The target is a gamma-butyrobetaine hydroxylase-like N-terminal domain-containing protein from Gammaproteobacteria.

Target sequence: MDAPSALRNSRSETVLRLEWADGERQALSHARLRGACPCAQCKAARLRGVIATVDPDVRLERIALQGYGVQLVFSDGHERGIYPWDYLRELGGTP

The binder is a 113-residue nanobody, starting as: DVQLQASGGGSVQAGGSLRLSCVASQNILDTYPVGWYRQVPGSQRERVALIYKNLIIDAGSVEGRFTISRDNAKNSIYLQMNNLKPEDSAVYYCRADYSRAYWGQGTQVTVSS

Computed backbone of the complex, before any changes:
Amino acid sequence: MDAPSALRNSRSETVLRLEWADGERQALSHARLRGACPCAQCKAARLRGVIATVDPDVRLERIALQGYGVQLVFSDGHERGIYPWDYLRELGGTP
Amino acid sequence: DVQLQASGGGSVQAGGSLRLSCVASQNILDTYPVGWYRQVPGSQRERVALIYKNLIIDAGSVEGRFTISRDNAKNSIYLQMNNLKPEDSAVYYCRADYSRAYWGQGTQVTVSS
């Protein structure tokens, strides 16, 4: 799966902007990214129908490159999620 | 071992621009992650931009005012810093993630109001 051409984090707007090689651009709010965390804990909670309340003030603080995607580190201390490129693209394509 | 030499720091008034340069001793900048970090005394280093192959990652703290670029023929990366603010004052470092993390020496940027 191909990486995007840019990941541009915005503290003031609380969004992560993605630019893809084919020219598609997406903006994902930090809260949406936190709520869609694909780590085992978060996936298990969603599959059981348990939805944790996402703090609307959560911030994306750090992005760590993982080859096939990125690890996202949030202001609530949650850092377990590794977001593959295709998952990020799907998130940006769905309201 | 990789040696990284950063330069281009200086003093500038708020709203001004600076361009930082970093030269690597080996031809590694197009195949490994490389980036710019900054540090204010008493704080940890904060990454402001990263380039890896064709991917650029910008930090939220710079809000699009800084542009990282690479010139493989000169074995260099750059940081174009525009609309500088006093809070951008820091020591800036380049870093390459080759066999391990390698850091350049710092270059001071001072932005006065």

The site lies mainly on the target's strands, S5 to S10 and E61 to L65, with P4, R11 and S12 in loops and W85 in a helix. Numbering runs sequentially along each chain, not by an antibody scheme. All structures and binding changes here are computed, not measured.

Initially, the binder's CDR2 pairs its backbone with the first of these strands and packs against nonpolar side chains, while framework residues R47 and E63 add hydrogen bonds. Each variant is made from, and compared with, the reference: the best design so far.

Q: Does L55→K make the binder stick better?

A: No, predicted binding is far worse. L55, in CDR2, nestles against target P4, A6 and W85. The lysine variant has no reliable placement, plausibly because a charge suits this nonpolar patch poorly.

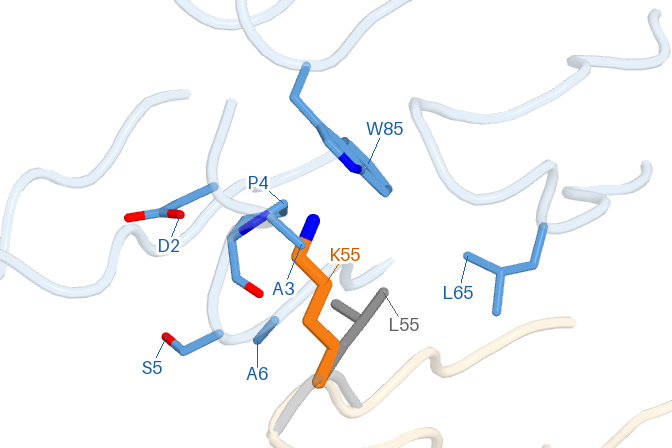
L55→K overlaid on the reference pose near target P4, A6 and W85, with the old side chain gray, the new orange and target residues blue. Dashes in these pictures mark polar contacts in a single prediction; a bond that most other predictions lack is treated as absent in the text.

Q: Does I56→Y bind more tightly than the reference?

A: No; modelled binding is much weaker. I56, in CDR2, makes backbone hydrogen bonds with target S5 and L7. With tyrosine the complex is uncertain, so we cannot see what fails.

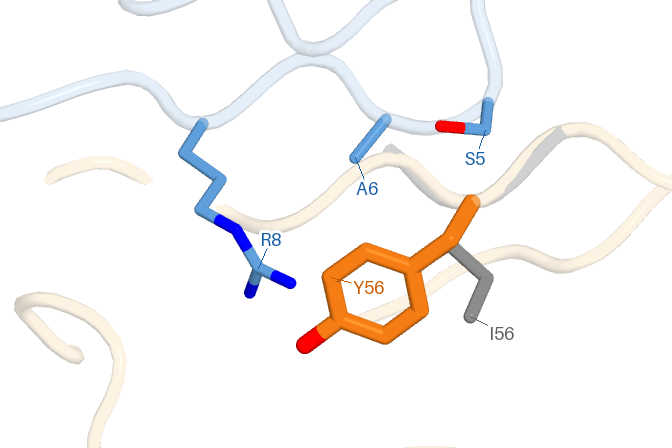
I56→Y beside target S5, A6 and R8.

Q: Would I56→L bind any differently?

A: Yes, far more weakly in the prediction. Leucine keeps the pairing with target S5 and L7, but binder D58 loses its backbone bond to target N9. Isoleucine's preference for an extended backbone may help align this stretch.

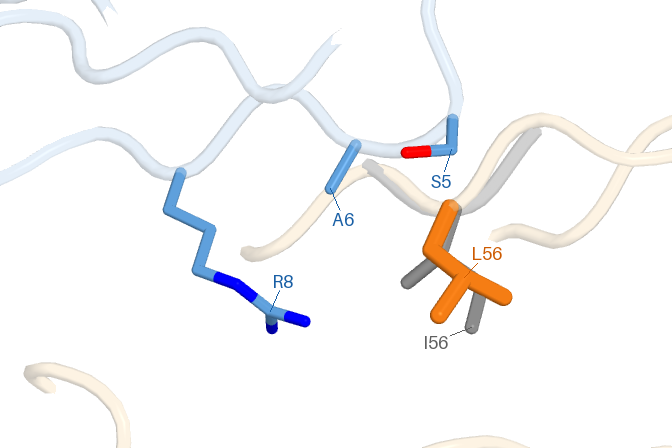
I56→L beside target S5, A6 and R8.

Q: I57→L/D58→I: keep or toss?

A: Toss; predicted binding worsens sharply. In the reference CDR2, I57 rests on target L7 and I63, while D58 pairs with the backbone of target L7 and N9 and forms a salt bridge with R8. The variant cannot be placed confidently, and either mutation could be responsible.

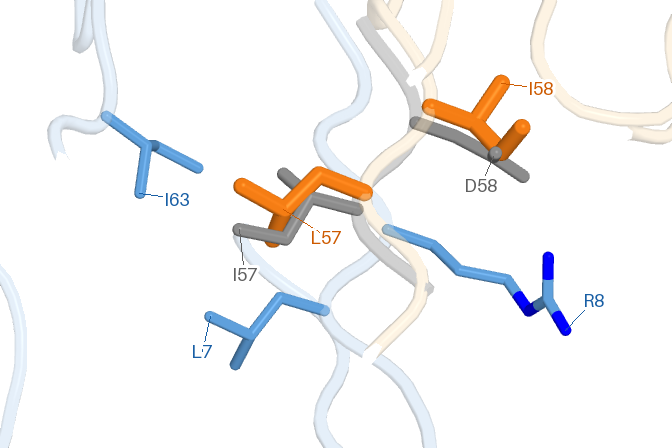
I57→L/D58→I overlaid on the reference pose near target L7, R8 and I63.

Q: Would I57→R be preferred over the reference?

A: No, the reference is predicted to bind far better. The binder adopts a different pose, trading the packing against target L7 and I63 for a salt bridge to the target's D57. That ion pair apparently cannot replace the original fit.

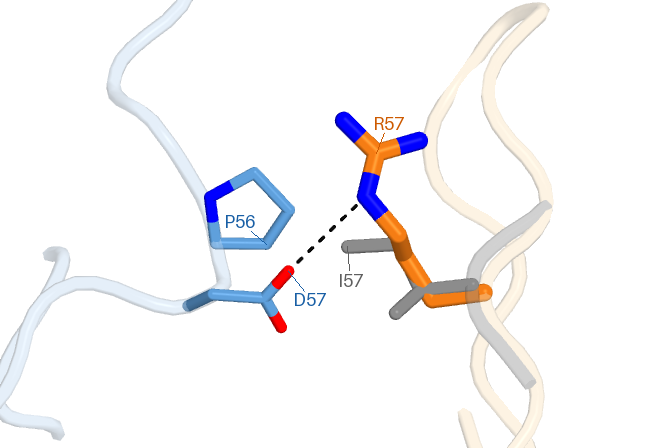
I57→R near target P56 and D57, with the old binder overlaid on the new pose.

Q: Would dropping P33→R/D58→Q mean missing a better binder?

A: No, predicted binding is about the same, so the reference stays. Position 33, in CDR1, only grazes target L65 either way. Binder Q58 keeps the backbone pairing and replaces the salt bridge to target R8 with a hydrogen bond and packing, while binder L55 gains contact with target L65. The charge at 58 seems dispensable.

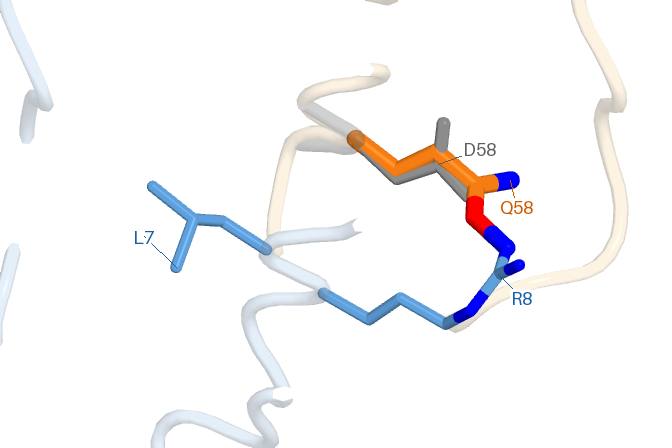
D58→Q beside target L7 and R8.

Q: Does I57→L alone improve the binder's grip?

A: No, it makes computed binding much worse. Isoleucine's fit against target L7 and I63 gives way to an uncertain pose. Leucine is just as large and similarly hydrophobic, so shape probably matters.

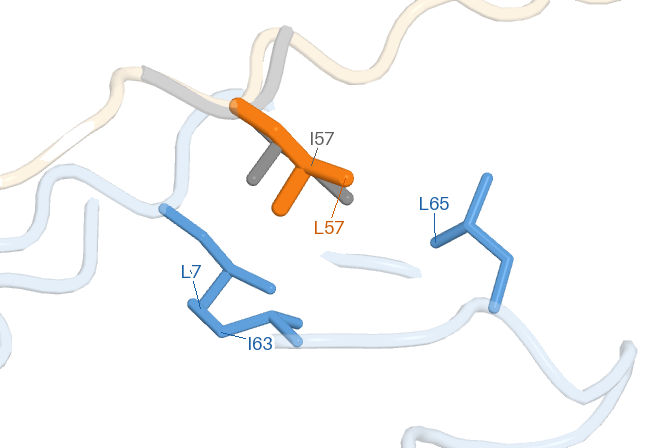
I57→L beside target L7, I63 and L65.

Q: Is L55→F a tighter binder than the reference?

A: No; predicted binding is far weaker, with no dependable structure. Phenylalanine is nonpolar, but its ring may not fit where leucine meets target P4, A6 and W85.

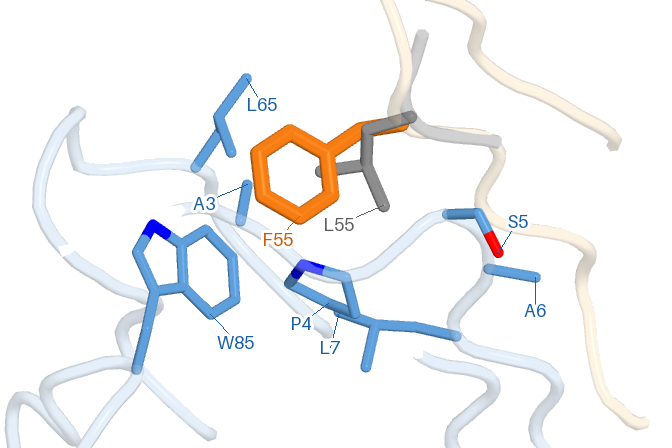
L55→F overlaid on the reference pose near target P4, A6 and W85.

Q: Would L55→Y change how the binder holds the target?

A: Yes, it is expected to hold much more weakly. Again the pose is unresolved, adding to the suspicion that the patch around target W85 disfavors a bulky ring.

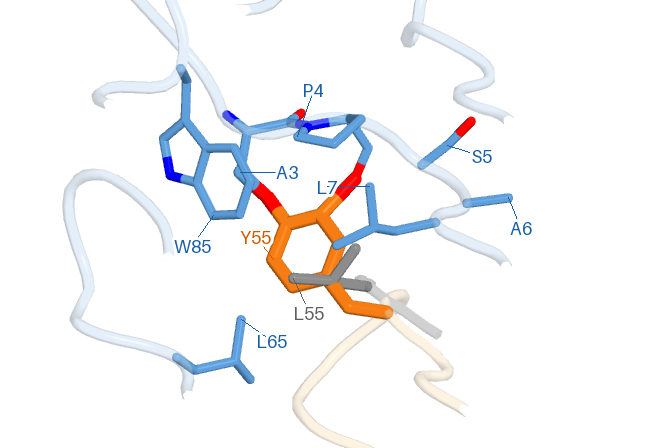
L55→Y beside target P4, A6 and W85.

Q: I56→H/A59→Q: keep or toss?

A: Keep; predicted binding improves, and this becomes the reference. Histidine preserves the backbone bonds with target S5 and L7. Where A59, in CDR2, hardly reaches target N9, Q59 bonds to it through its backbone, and also lies against target I63 and hydrogen-bonds to that residue's backbone.

Elsewhere, binder D58 loses its salt bridge, and binder R47 gives up its bond to target I63 to lie against the like-charged target R62. Glutamine's link across both strands may outweigh these costs, though this variant cannot separate the two mutations.

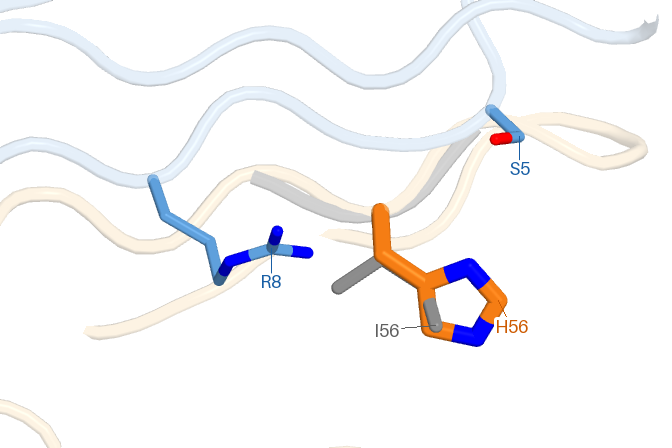
I56→H beside target S5 and R8.

Q: Would I57→D/Q59→Y be preferred for engaging the target?

A: No, the reference binds far better in the model. The pose changes: binder D57 hydrogen-bonds to target N9 and forms a salt bridge with target R11, which Y59 also leans on. Both positions lose target I63, and the new contacts apparently do not compensate.

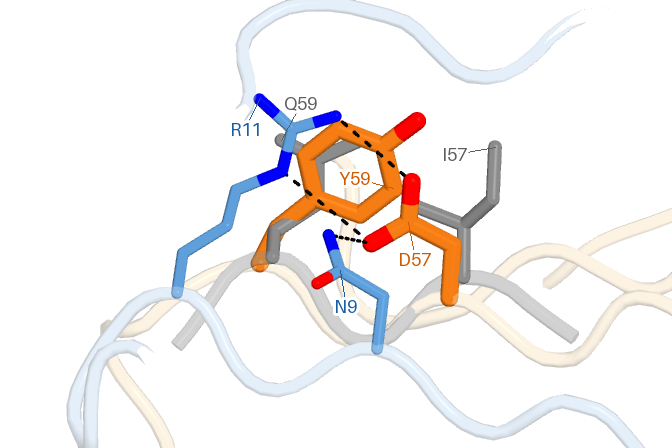
I57→D/Q59→Y near target N9 and R11, with the old binder overlaid on the new pose.

Q: If we skip P33→A/Y52→I, do we miss a better binder?

A: No, predicted binding declines steeply, leaving no trustworthy pose. Y52, in CDR2, sits against target L65, which binder P33 only brushes. Losing the ring's broad surface is a plausible cause, but neither mutation is isolated.

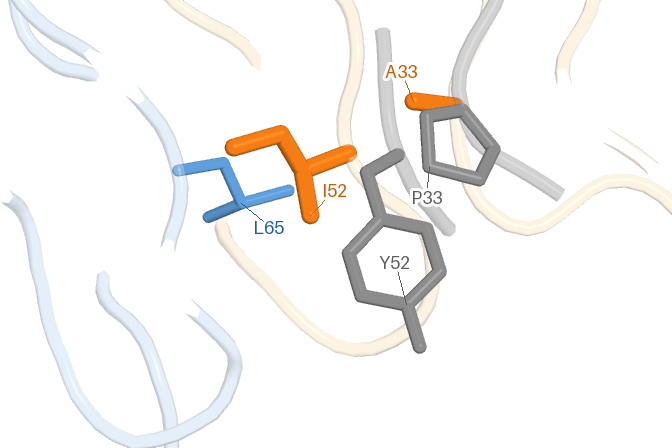
P33→A/Y52→I overlaid on the reference pose near target L65.

Q: Does I57→Y help the binder stick?

A: No, modelled binding is far worse, and the placement is uncertain. Tyrosine is probably too bulky for isoleucine's seat on target L7 and I63.

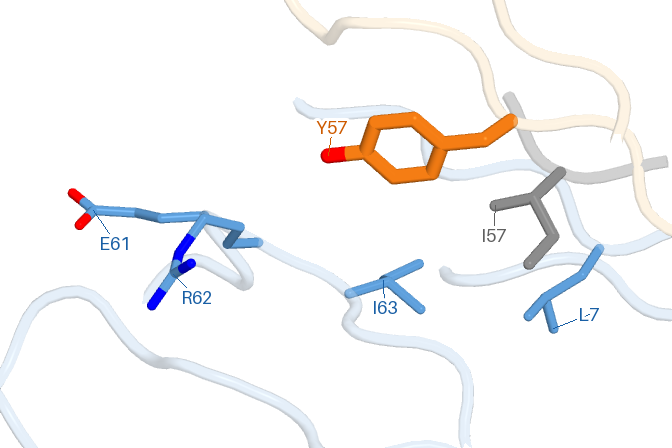
I57→Y beside target L7, E61, R62 and I63.

Q: Does N54→Q/I57→L bind more tightly?

A: No; predicted binding is weaker. Position 54, in CDR2, skims target S5 before and after, and L57 still meets target L7 and I63. Binder R47 leaves target R62 and regains its bond to I63, while binder L50 gains contact with target L65. These contacts do not explain the decline, though it agrees with the earlier leucine results.

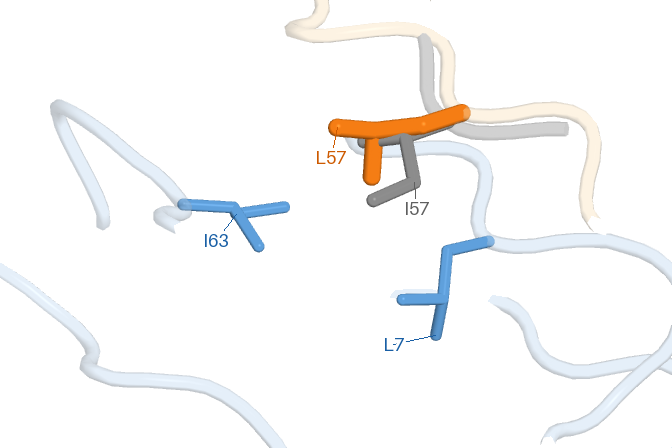
I57→L beside target L7 and I63.

Q: Would Y52→R bind any differently from the reference?

A: Yes, more weakly, as computed. Both side chains contact target L65, so the cause is not evident; a flat ring may cover that leucine better than a flexible, charged chain.

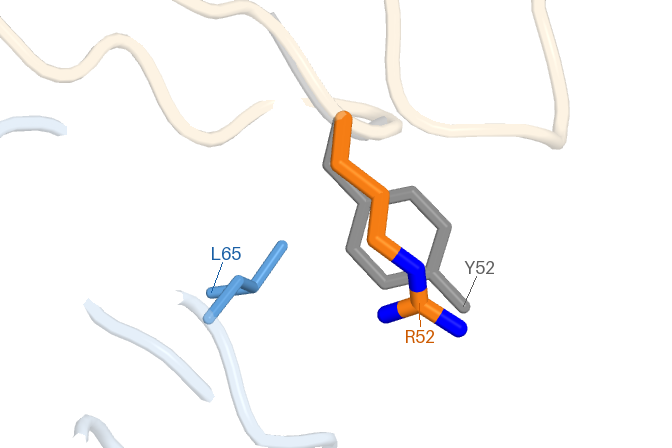
Y52→R beside target L65.

Q: L55→T: keep or toss?

A: Toss; predicted binding worsens greatly. Threonine touches target P4 and hydrogen-bonds to its backbone, but loses leucine's contacts with target A6 and W85. The added bond seems a poor trade for hydrophobic reach.

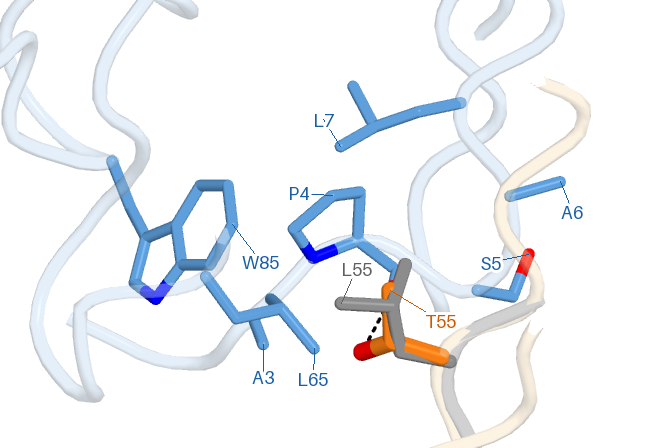
L55→T beside target P4, A6 and W85.

Q: Would Y52→K/N54→G be preferred over the reference?

A: No, the prediction strongly favors the reference, and the variant has no settled pose. Lysine removes the ring lying on target L65, and glycine may loosen CDR2; either could contribute.

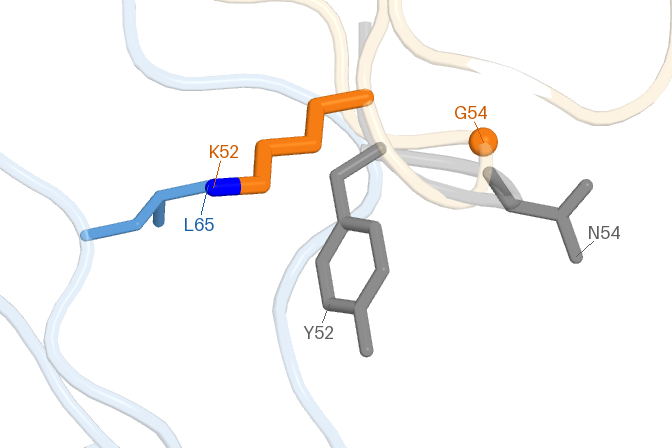
Y52→K/N54→G beside target L65.

Q: Would leaving out Q59→K cost us a better binder?

A: No, expected binding falls sharply, with no reliable complex. Glutamine's neutral amide can both donate and accept hydrogen bonds. Lysine's charged tip only donates, which may not suit the backbone of target I63.

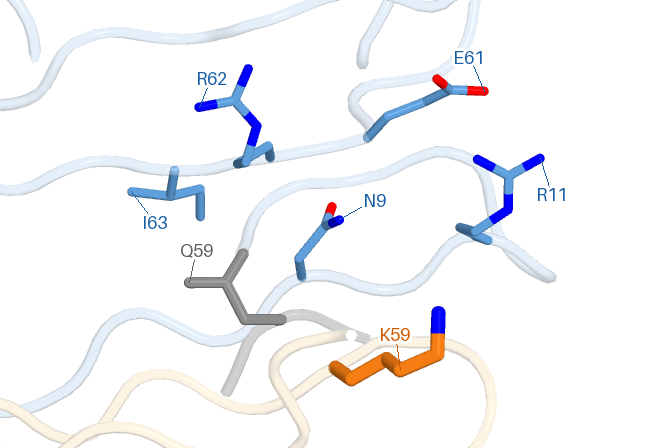
Q59→K beside target N9, R11, R62 and I63.

Q: Does H56→I make the binder stick better?

A: Yes, predicted binding improves, and this becomes the reference. The backbone bonds to target S5 and L7 persist, binder I57 now also reaches target L65, and binder E63 gains a bond to the backbone of target R11. Isoleucine may favor the strand geometry, and its return indicates that the earlier gain comes from Q59.

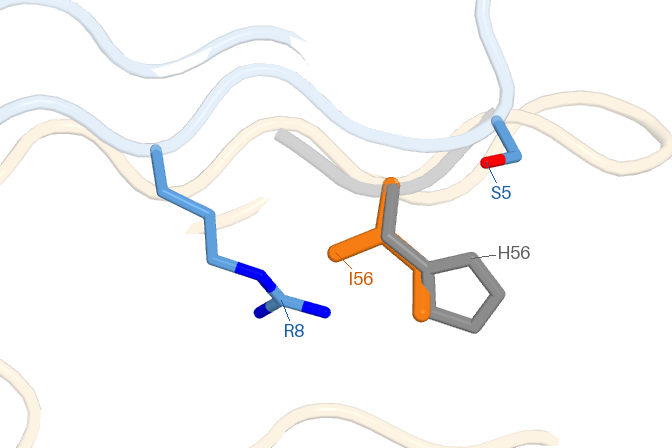
H56→I beside target S5 and R8.

The best design overall carries only A59→Q and is predicted to bind far better than the start, with a confidently modelled interface: DVQLQASGGGSVQAGGSLRLSCVASQNILDTYPVGWYRQVPGSQRERVALIYKNLIIDQGSVEGRFTISRDNAKNSIYLQMNNLKPEDSAVYYCRADYSRAYWGQGTQVTVSS

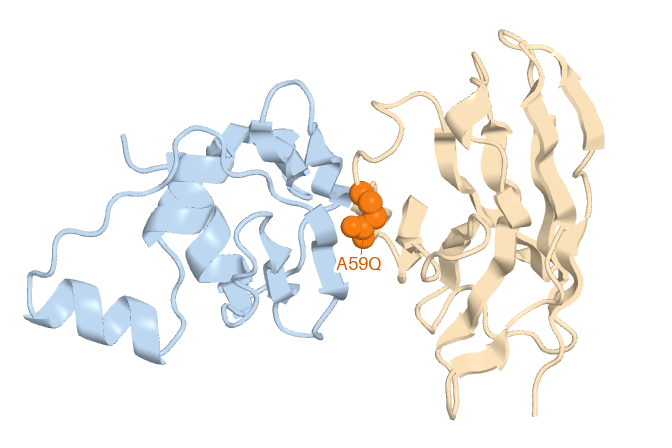
The final complex, with the target pale blue, the binder pale orange and the A59→Q side chain as orange spheres.

What does this target want from a binder? The predictions favor a CDR2 that pairs, through binder positions 56 and 58, with the backbone of target S5, L7 and N9. Isoleucine does best at 56, while 58 appears to accept aspartate or glutamine. They also favor closely fitted hydrophobic side chains: leucine at 55 against target P4, A6 and W85, isoleucine at 57 against target L7, I63 and L65, and tyrosine at 52 on target L65. Glutamine at 59 links target N9 and I63, while framework E46 and E63 supply polar contacts along target S10 to S12.

The predictions disfavor charge at 52, 55, 57 or 59, aromatic rings at 55 to 57, a short polar residue at 55, and even the seemingly mild exchange of isoleucine for leucine at 56 or 57.